Mutating an antibody Fv against a Streptomyces helicase-like protein

The binder covered two helical stretches and the neighbouring loops of a putative helicase-like protein from Streptomyces, possibly a single domain of it. All structures and outcomes here were computed, and none was tested at the bench.

Target sequence: MEQSAAVPAGVPGLAKMTAFERGIAALAQYTTREGHAKVPRKHEENLHPAGGGDPVMVRLGVWLSNTKSRRTKLTSEQVTTLAGPGLDWA

Starting antibody: VH: EVQLLESGGDLIQPGGSLRLSCAASGVTISNYWMSWVRQAPGKGLEWVSIIETGGSTNYADSVKGRFTISRDNSKNTLYLQMHSLRAEDTAVYYCARVMVIGPLDVWGKGTTVTVSS VL: DIVMTQSPSFLSASVGDRVTITCRASQGVSLGNAWYQQKPGKAPKLLIQAGYVLHSGVPSRFSGSGSGTEFTLTISSLQPEDFATYYCQQTLRLPRTFGQGTKVEIK

Here is the predicted structure of the unmutated complex.
């Protein structure tokens, strides 16, 4: 099996993740790969289920934009998790 | 790439005060949450403090009221001001950068604080 | 505070062994989990974030899984450079507590 590009480890429990959790997972993949959190508005990130199956596409750029505009609905811990390098929250 | 370098660790008597510095290069620390983590000799990692990009701070209960985290953006330097030092504060102190999802992706080499009579 | 409990605290293993370290949170932390490797006299280094995402430069023999209250770090085939202490951390709530560590030593 070819390993020249990092093959993402399958996402455990993907089917049971909330939309927020899928957003966090997608953001973790993006930031690890790109080294920053400046996600283009149109960027889409695939999550590959552990054990195979079709990937789940997250519209990460849109998700970040929507999550920022709805930040009053997030718990303080969720806001804390999302606040940080490369995200323009303030 | 990003480098963090702690200094200011010393041998000090109980009740004393000490200020640790963490000089950063390759990064503008005002754009990141920054953290202090300590490790007592032979023990595990202990989260100590965090400063958010907006300036909000939080501390472990064991250091609340005695330690103050701050930064000087013009010097690109993080600080930990420590007062009323106790023997249990003896540790290597690391500064670290907090990535957007919470992990500490860059660590300094640490600076050693020894509190002993 | 959320208590992170690692199991085992100590293990002895041979090169080539499959090693699994478990971390349990006293409250659910969703995907707020990170794993670190620390060698004697060195700063910790990030291995895994968000329960499963491998940090840049970390060998593919390392993997993570879990969410909520239980997380695992697996080394599929232990190498000589993997003898170290491993820490889990929860990254959802403040204070961002660490597990007590798991020391992996040569058998």
């Amino acid at each position: 099996m070819e390993q020249s590009a990092a093959v993402p480890a399958g996402v455990p429990g993907l089917a049971k993740m909330t939309a927020f959790e899928r957003g966090i997972a997608a953001l973790a993949q993006y930031t690890t790969r790109e080294g920053h959190a400046k996600v283009p508005r149109k960027h889409e990130e695939n999550l590959h289920p552990a054990g195979g199956g079709d990937p789940v596409m997250v519209r990460l750029g849109v998700w970040l934009s929507n999550t920022k505009s709805r930040r009053t609905k997030l718990t303080s811990e969720q806001v804390t998790t999302l606040a940080g390098p490369g995200l323009d929250w303030a | 790439e990003v480098q963090l370098l702690e200094s200011g660790g010393d041998l000090i008597q109980p009740g004393g005060s000490l200020r640790l510095s963490c000089a950063a290069s390759g990064v503008t620390i005002s754009n990141y949450w920054m953290s202090w983590v300590r490790q007592a000799p032979g023990k595990g990692l202990e989260w100590v403090s965090i400063i958010e990009t907006g300036g909000s701070t939080n501390y472990a209960d064991s250091v609340k009221g005695r330690f103050t985290i701050s930064r000087d953006n013009s010097k690109n330097t993080l600080y930990l001001q420590m007062h009323s030092l106790r023997a249990e504060d003896t540790a290597v102190y690391y500064c670290a950068r907090v990535m957007v999802i919470g992990p500490l992706d860059v660590w300094g080499k640490g600076t050693t604080v020894t509190v002993s009579s | 505070d959320i208590v992170m409990t690692q199991s085992p605290s100590f293990l002895s293993a041979s090169v080539g062994d499959r090693v699994t370290i478990t971390c349990r949170a006293s409250q659910g932390v969703s995907l707020g989990n990170a794993w670190y490797q620390q060698k004697p006299g060195k700063a910790p280094k990030l291995l895994i974030q968000a329960g499963y995402v491998l940090h840049s430069g970390v060998p593919s023999r390392f993997s993570g899984s879990g969410s909520g209250t239980e997380f695992t770090l697996t080394i599929s085939s232990l190498q000589p450079e993997d003898f170290a202490t491993y820490y889990c951390q929860q990254t959802l709530r403040l204070p961002r507590t660490f597990g007590q560590g798991t020391k992996v030593e040569i058998k």

Numbering runs sequentially along each chain rather than following an antibody scheme. At the start, heavy-chain CDR-H3 lay against target Ile24, Leu27 and Ala28, while CDR-H1 covered the target loop from Ala83 to Pro85. Light-chain CDR-L1 and CDR-L2 followed the target helix from Glu21 to Thr32, and CDR-L3 reached target Glu77. Each candidate was compared with the parent sequence, the best design up to that point.

Candidate 1. Heavy-chain I101L + light-chain H55Q improved predicted binding. In CDR-H3, leucine kept the isoleucine's contacts with target Ile24, Leu27 and Ala28 and also reached Thr81. In CDR-L2, glutamine hydrogen-bonded to target Thr32, which histidine had only grazed. Either change could have helped, and both entered the parent sequence.

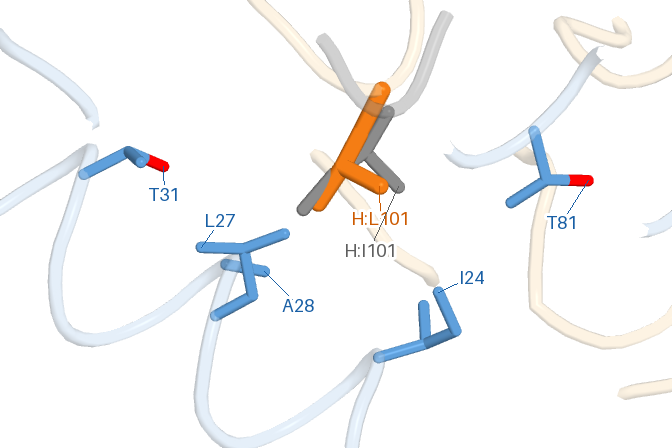
Heavy-chain I101L beside target Ile24, Leu27, Ala28, Thr31 and Thr81, with the old side chain gray, the new one orange and target residues blue. Each close-up shows one of several predicted models, with close polar atoms joined by dashes; the text follows the consensus of the predictions, so the two can differ.

Candidate 2. Heavy-chain G102Q brought a predicted gain. Glycine at this CDR-H3 position had made no lasting contact, whereas glutamine hydrogen-bonded to the backbone of target Ala83. Its long, amide-tipped side chain probably suited the exposed main chain there. The mutation was carried forward.

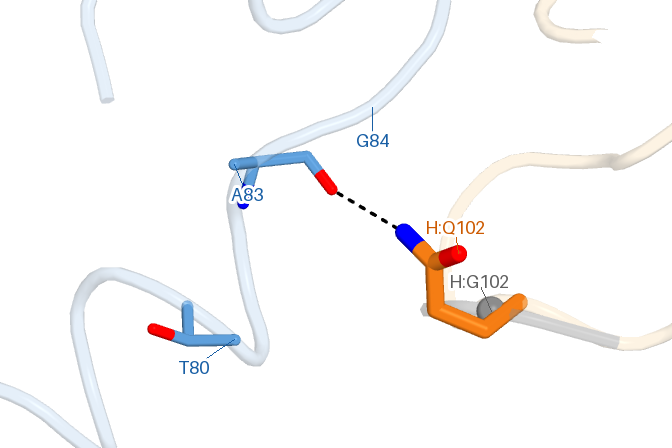
Heavy-chain G102Q with target Thr80, Ala83 and Gly84.

Candidate 3. With light-chain V53T + L92I, predicted binding was greatly reduced. Valine in CDR-L2 had rested on target Ala28, Gln29 and Thr32, but the similarly shaped, more polar threonine kept only Ala28. Neighbouring light-chain Tyr52 lost its hydrogen bond to target Gln29. In CDR-L3, isoleucine retained target Thr81 but not Glu77. Neither mutation was kept.

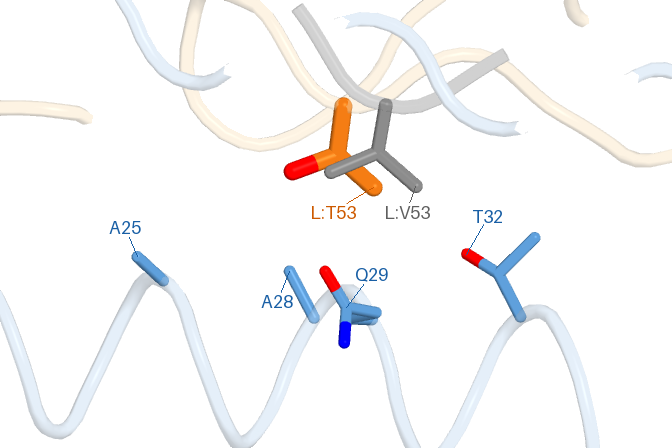
Light-chain V53T with target Ala25, Ala28, Gln29 and Thr32.

Candidate 4. Light-chain V29I + S56K left predicted binding essentially unchanged. The CDR-L1 position made no steady contact as either valine or isoleucine. In CDR-L2, where serine had brushed target Thr32, lysine lay against Arg33 and hydrogen-bonded to its backbone. These added contacts brought no net benefit, and the parent sequence stayed.

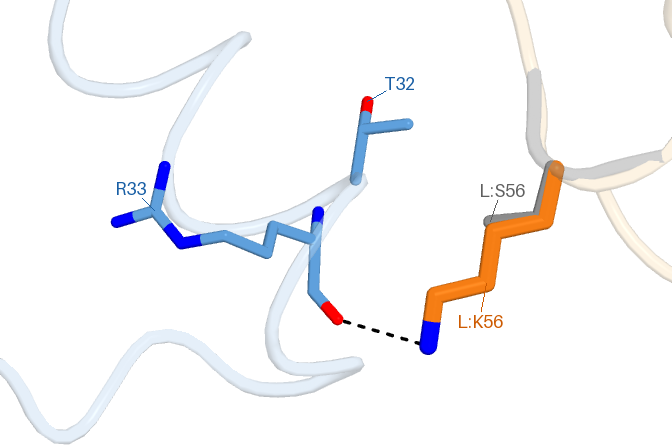
Light-chain S56K with target Thr32 and Arg33.

Candidate 5. Light-chain Y52F + L92I produced a predicted loss and was dropped. Phenylalanine in CDR-L2 still covered target Val11, Pro12 and Ala25, but the hydrogen bonds to Gln29 and the Ala25 backbone disappeared, as did packing on Gln29. Isoleucine preserved the leucine's contacts, so the missing tyrosine hydroxyl was the likelier cause.

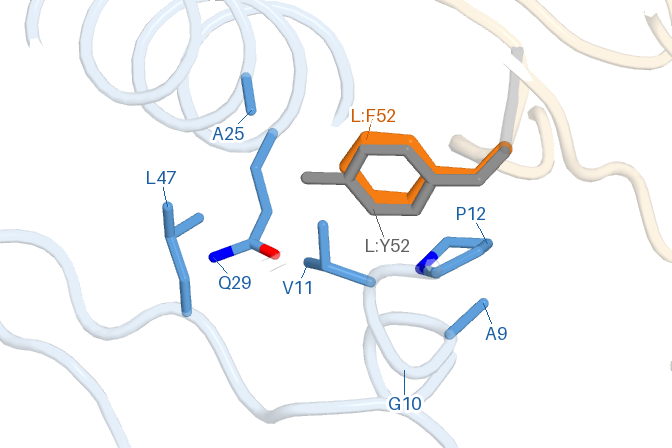
Light-chain Y52F with target Ala9, Gly10, Val11, Pro12, Ala25, Gln29 and Leu47.

Candidate 6. Heavy-chain W33F + L101K caused a large predicted loss and was discarded. The complex could not be placed reliably, so there were no new contacts to read. Tryptophan in CDR-H1 had covered target Ala83, Gly84 and Pro85. Leucine had occupied the largely nonpolar patch around target Ile24 and Leu27, where burying a lysine's charge would plausibly be costly.

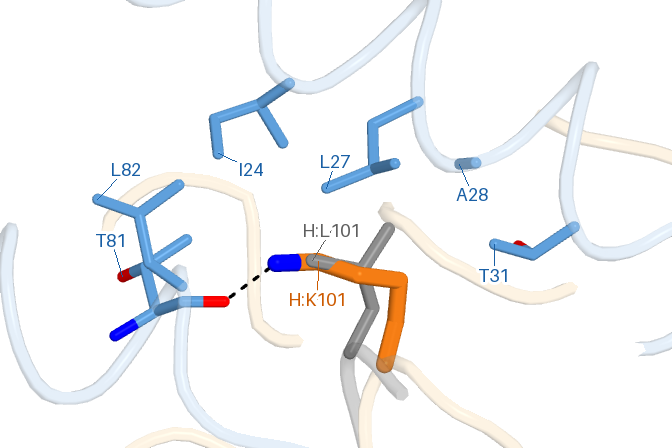
Heavy-chain L101K with target Ile24, Leu27, Ala28, Thr31, Thr81 and Leu82.

Candidate 7. Light-chain L31I + Y52A reduced predicted binding. Leucine in CDR-L1 had spanned target Met17, Glu21, Ile24 and Ala25, while isoleucine, which branches closer to the backbone, reached only Ile24. Alanine gave up the tyrosine's packing and hydrogen bonds, merely skimming target Pro12. New heavy-chain contacts evidently did not compensate, and the parent sequence was retained.

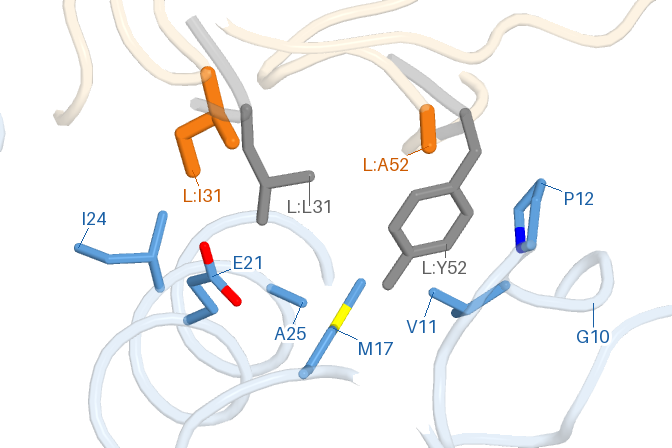
Light-chain L31I + Y52A with target Gly10, Val11, Pro12, Met17, Glu21, Ile24 and Ala25.

Candidate 8. Light-chain L31F + L92G also lowered predicted binding and was set aside. Phenylalanine held target Glu21 and Ile24 but lost Met17 and Ala25, suggesting that a flat ring followed this surface less well than leucine. Glycine had no side chain to replace the packing on target Glu77 and Thr81. Either change could have contributed.

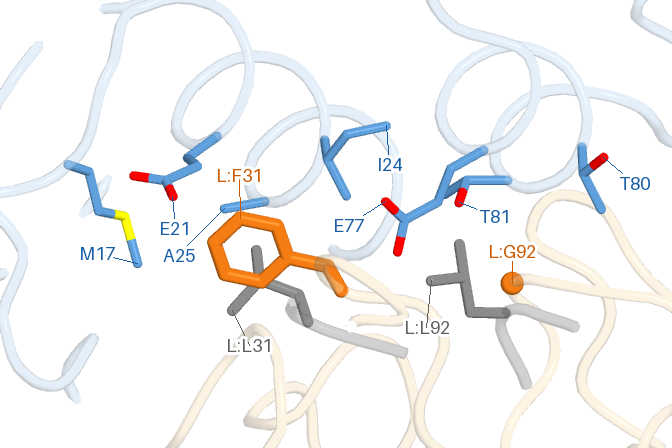
Light-chain L31F + L92G with target Met17, Glu21, Ile24, Ala25, Glu77, Thr80 and Thr81.

Candidate 9. For heavy-chain G54D + Q102G, the result was a predicted loss. The CDR-H2 position made no lasting contact before or after. Restoring glycine in CDR-H3 removed the hydrogen bond to the target Ala83 backbone, which, together with candidate 2, pointed to the glutamine as useful. The parent sequence stood.

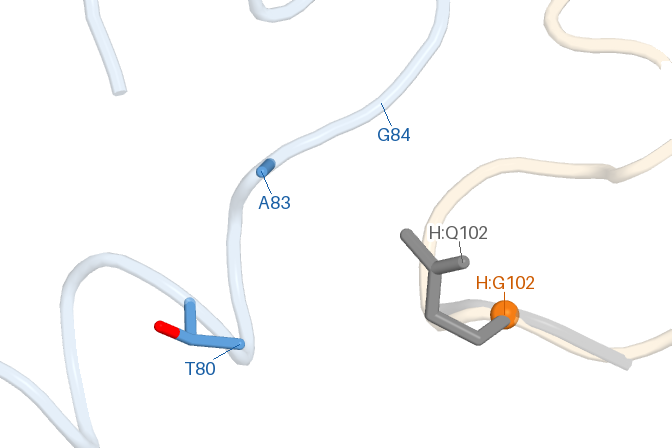
Heavy-chain Q102G with target Thr80, Ala83 and Gly84.

Candidate 10. Light-chain Q55A reduced predicted binding. Alanine could not hydrogen-bond to target Thr32 and hardly reached it, and extra packing by heavy-chain Val100 did not make up the difference. This single mutation supported a role for the glutamine introduced in candidate 1, which was retained.

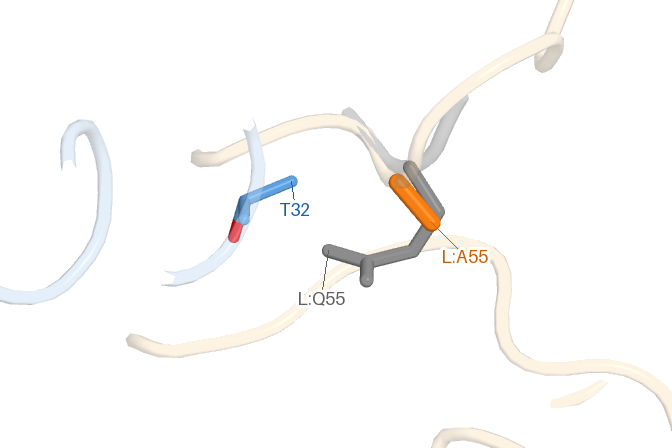
Light-chain Q55A with target Thr32.

Candidate 11. Light-chain S30A + R93A gave a predicted loss and was not adopted. In CDR-L1, serine and alanine alike only grazed target Glu21. In CDR-L3, alanine gave up the arginine's packing and salt bridge with target Glu77. Losing that charge pair was the more probable explanation.

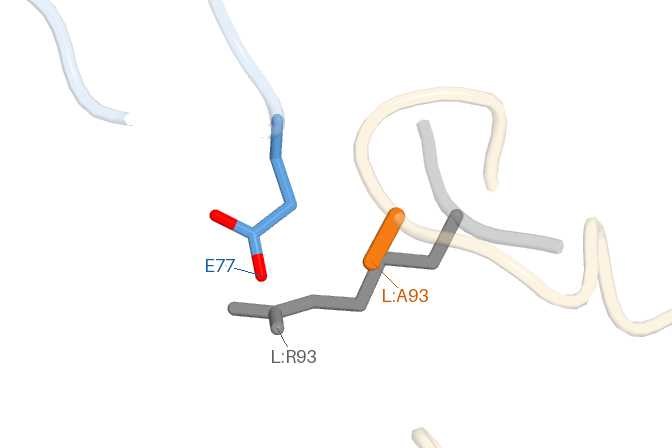
Light-chain R93A with target Glu77.

Candidate 12. With heavy-chain L101F + light-chain Q49F, predicted binding fell. The CDR-H3 phenylalanine touched the same target residues as leucine. The framework phenylalanine stayed on target Ala28 but could not replace the glutamine's hydrogen bond to Thr32. Light-chain Leu31 also lost target Met17 and Glu21, perhaps because the added bulk shifted the fit. Both mutations were dropped.

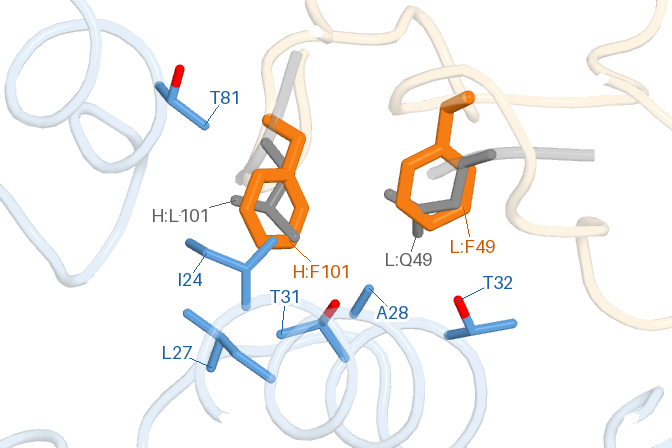
Heavy-chain L101F + light-chain Q49F with target Ile24, Leu27, Ala28, Thr31, Thr32 and Thr81.

Candidate 13. Light-chain V53L + L54I led to a large predicted loss. Leucine kept the valine's contacts with target Ala28 and Gln29 but lost Thr32, while the adjacent isoleucine picked up target Ala9. Light-chain Leu31 lost target Glu21 and Ile24, and light-chain Gln49 stopped packing on target Ala28. Reshaping CDR-L2 may have unseated the light chain from the helix. The parent sequence remained.

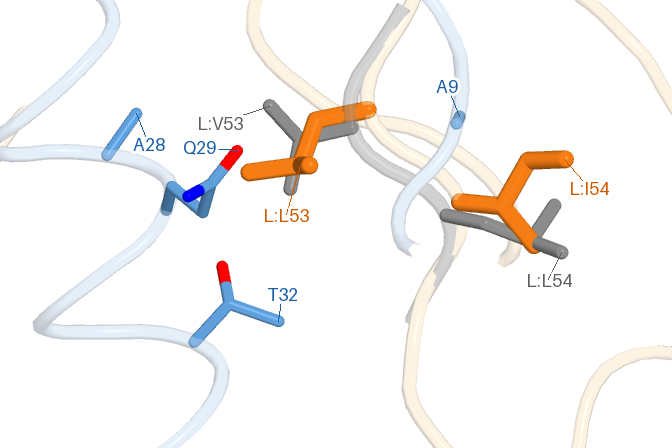
Light-chain V53L + L54I with target Ala9, Ala28, Gln29 and Thr32.

Candidate 14. Heavy-chain Y32W + L101Y sharply reduced predicted binding and was rejected. Tryptophan in CDR-H1 rested on target Pro85, as tyrosine had. The new CDR-H3 tyrosine lost target Leu27, and light-chain Leu31 lost target Ile24. A large ring with a polar tip probably fitted this nonpolar patch poorly, although it was not tested alone.

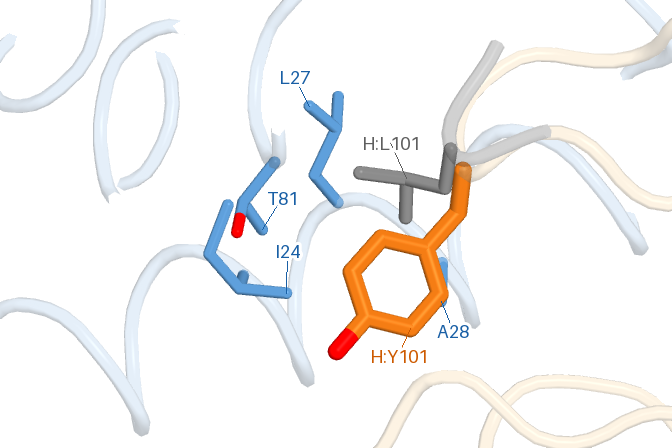
Heavy-chain L101Y with target Ile24, Leu27, Ala28 and Thr81.

Candidate 15. Heavy-chain W33F + light-chain S56K improved predicted binding, and both joined the parent sequence. The smaller ring kept target Ala83 and Gly84 but released Pro85, and lysine again engaged target Arg33. Heavy-chain Leu101 gained a main-chain hydrogen bond with target Thr81, and heavy-chain Gln102 bonded to the target Thr80 backbone. Phenylalanine may have let CDR-H3 settle closer, but neither mutation was isolated. Its tolerance here also implicated heavy-chain L101K in candidate 6.

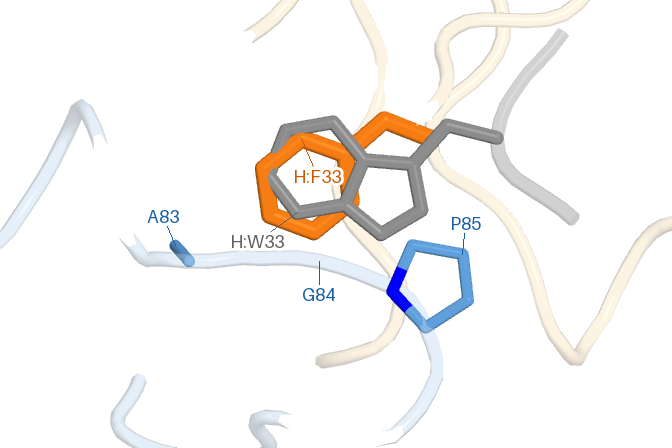
Heavy-chain W33F with target Ala83, Gly84 and Pro85.

Candidate 16. Light-chain V53T + R96H brought a large predicted loss and was not kept. Threonine held target Ala28 and Thr32 but lost Gln29, and light-chain Tyr52 again lost its hydrogen bond to that residue. In CDR-L3, arginine had only brushed target Thr80, and histidine made no steady contact. The resemblance to candidate 3 pointed to the threonine.

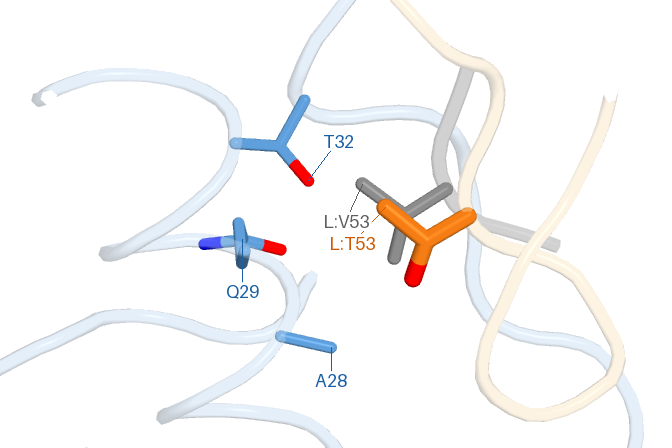
Light-chain V53T with target Ala28, Gln29 and Thr32.

Candidate 17. Light-chain L92I made no appreciable difference to predicted binding, so the parent sequence stayed. Isoleucine lay against target Glu77 just as leucine had. Although tested on a later parent sequence, this neutral swap suggested that V53T and Y52F drove the predicted losses in candidates 3 and 5.

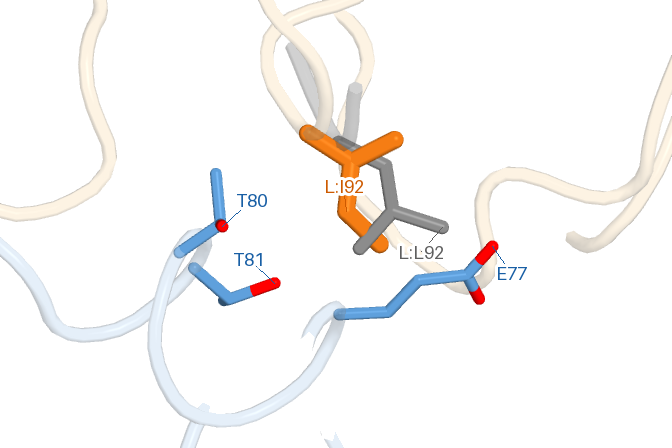
Light-chain L92I with target Glu77, Thr80 and Thr81.

The best design was candidate 15, carrying heavy-chain W33F + I101L + G102Q and light-chain H55Q + S56K. Its predicted binding was greatly improved over the start, though the modelled interface was only moderately certain.

Final antibody: VH: EVQLLESGGDLIQPGGSLRLSCAASGVTISNYFMSWVRQAPGKGLEWVSIIETGGSTNYADSVKGRFTISRDNSKNTLYLQMHSLRAEDTAVYYCARVMVLQPLDVWGKGTTVTVSS VL: DIVMTQSPSFLSASVGDRVTITCRASQGVSLGNAWYQQKPGKAPKLLIQAGYVLQKGVPSRFSGSGSGTEFTLTISSLQPEDFATYYCQQTLRLPRTFGQGTKVEIK

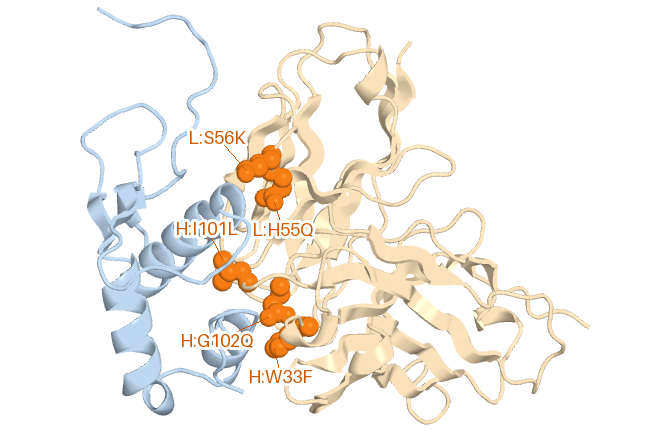
The final complex, with the target pale blue, the binder pale orange and side chains that differ from the start as orange spheres.

The predictions favored closely fitting nonpolar side chains along the target helix from Glu21 to Thr32. These were leucine at heavy-chain 101 against target Ile24, Leu27 and Ala28, leucine at light-chain 31 reaching target Met17 and Ala25, and valine at light-chain 53 over target Ala28, Gln29 and Thr32.

Around that core, they favored specific polar partners: light-chain Tyr52 for target Gln29, light-chain Gln49 and Gln55 for target Thr32, heavy-chain Gln102 for the target backbone at Thr80 and Ala83, and light-chain Arg93 for target Glu77. Heavy-chain Phe33 and light-chain Lys56 were favored as a pair, and light-chain 92 accepted leucine or isoleucine.

The changes to avoid, mostly inferred from paired mutations, were a charge or an aromatic ring at heavy-chain 101, a different shape at light-chain 31, a polar or larger residue at light-chain 53, and removal of the hydroxyl, amide and charged groups that paired with the target.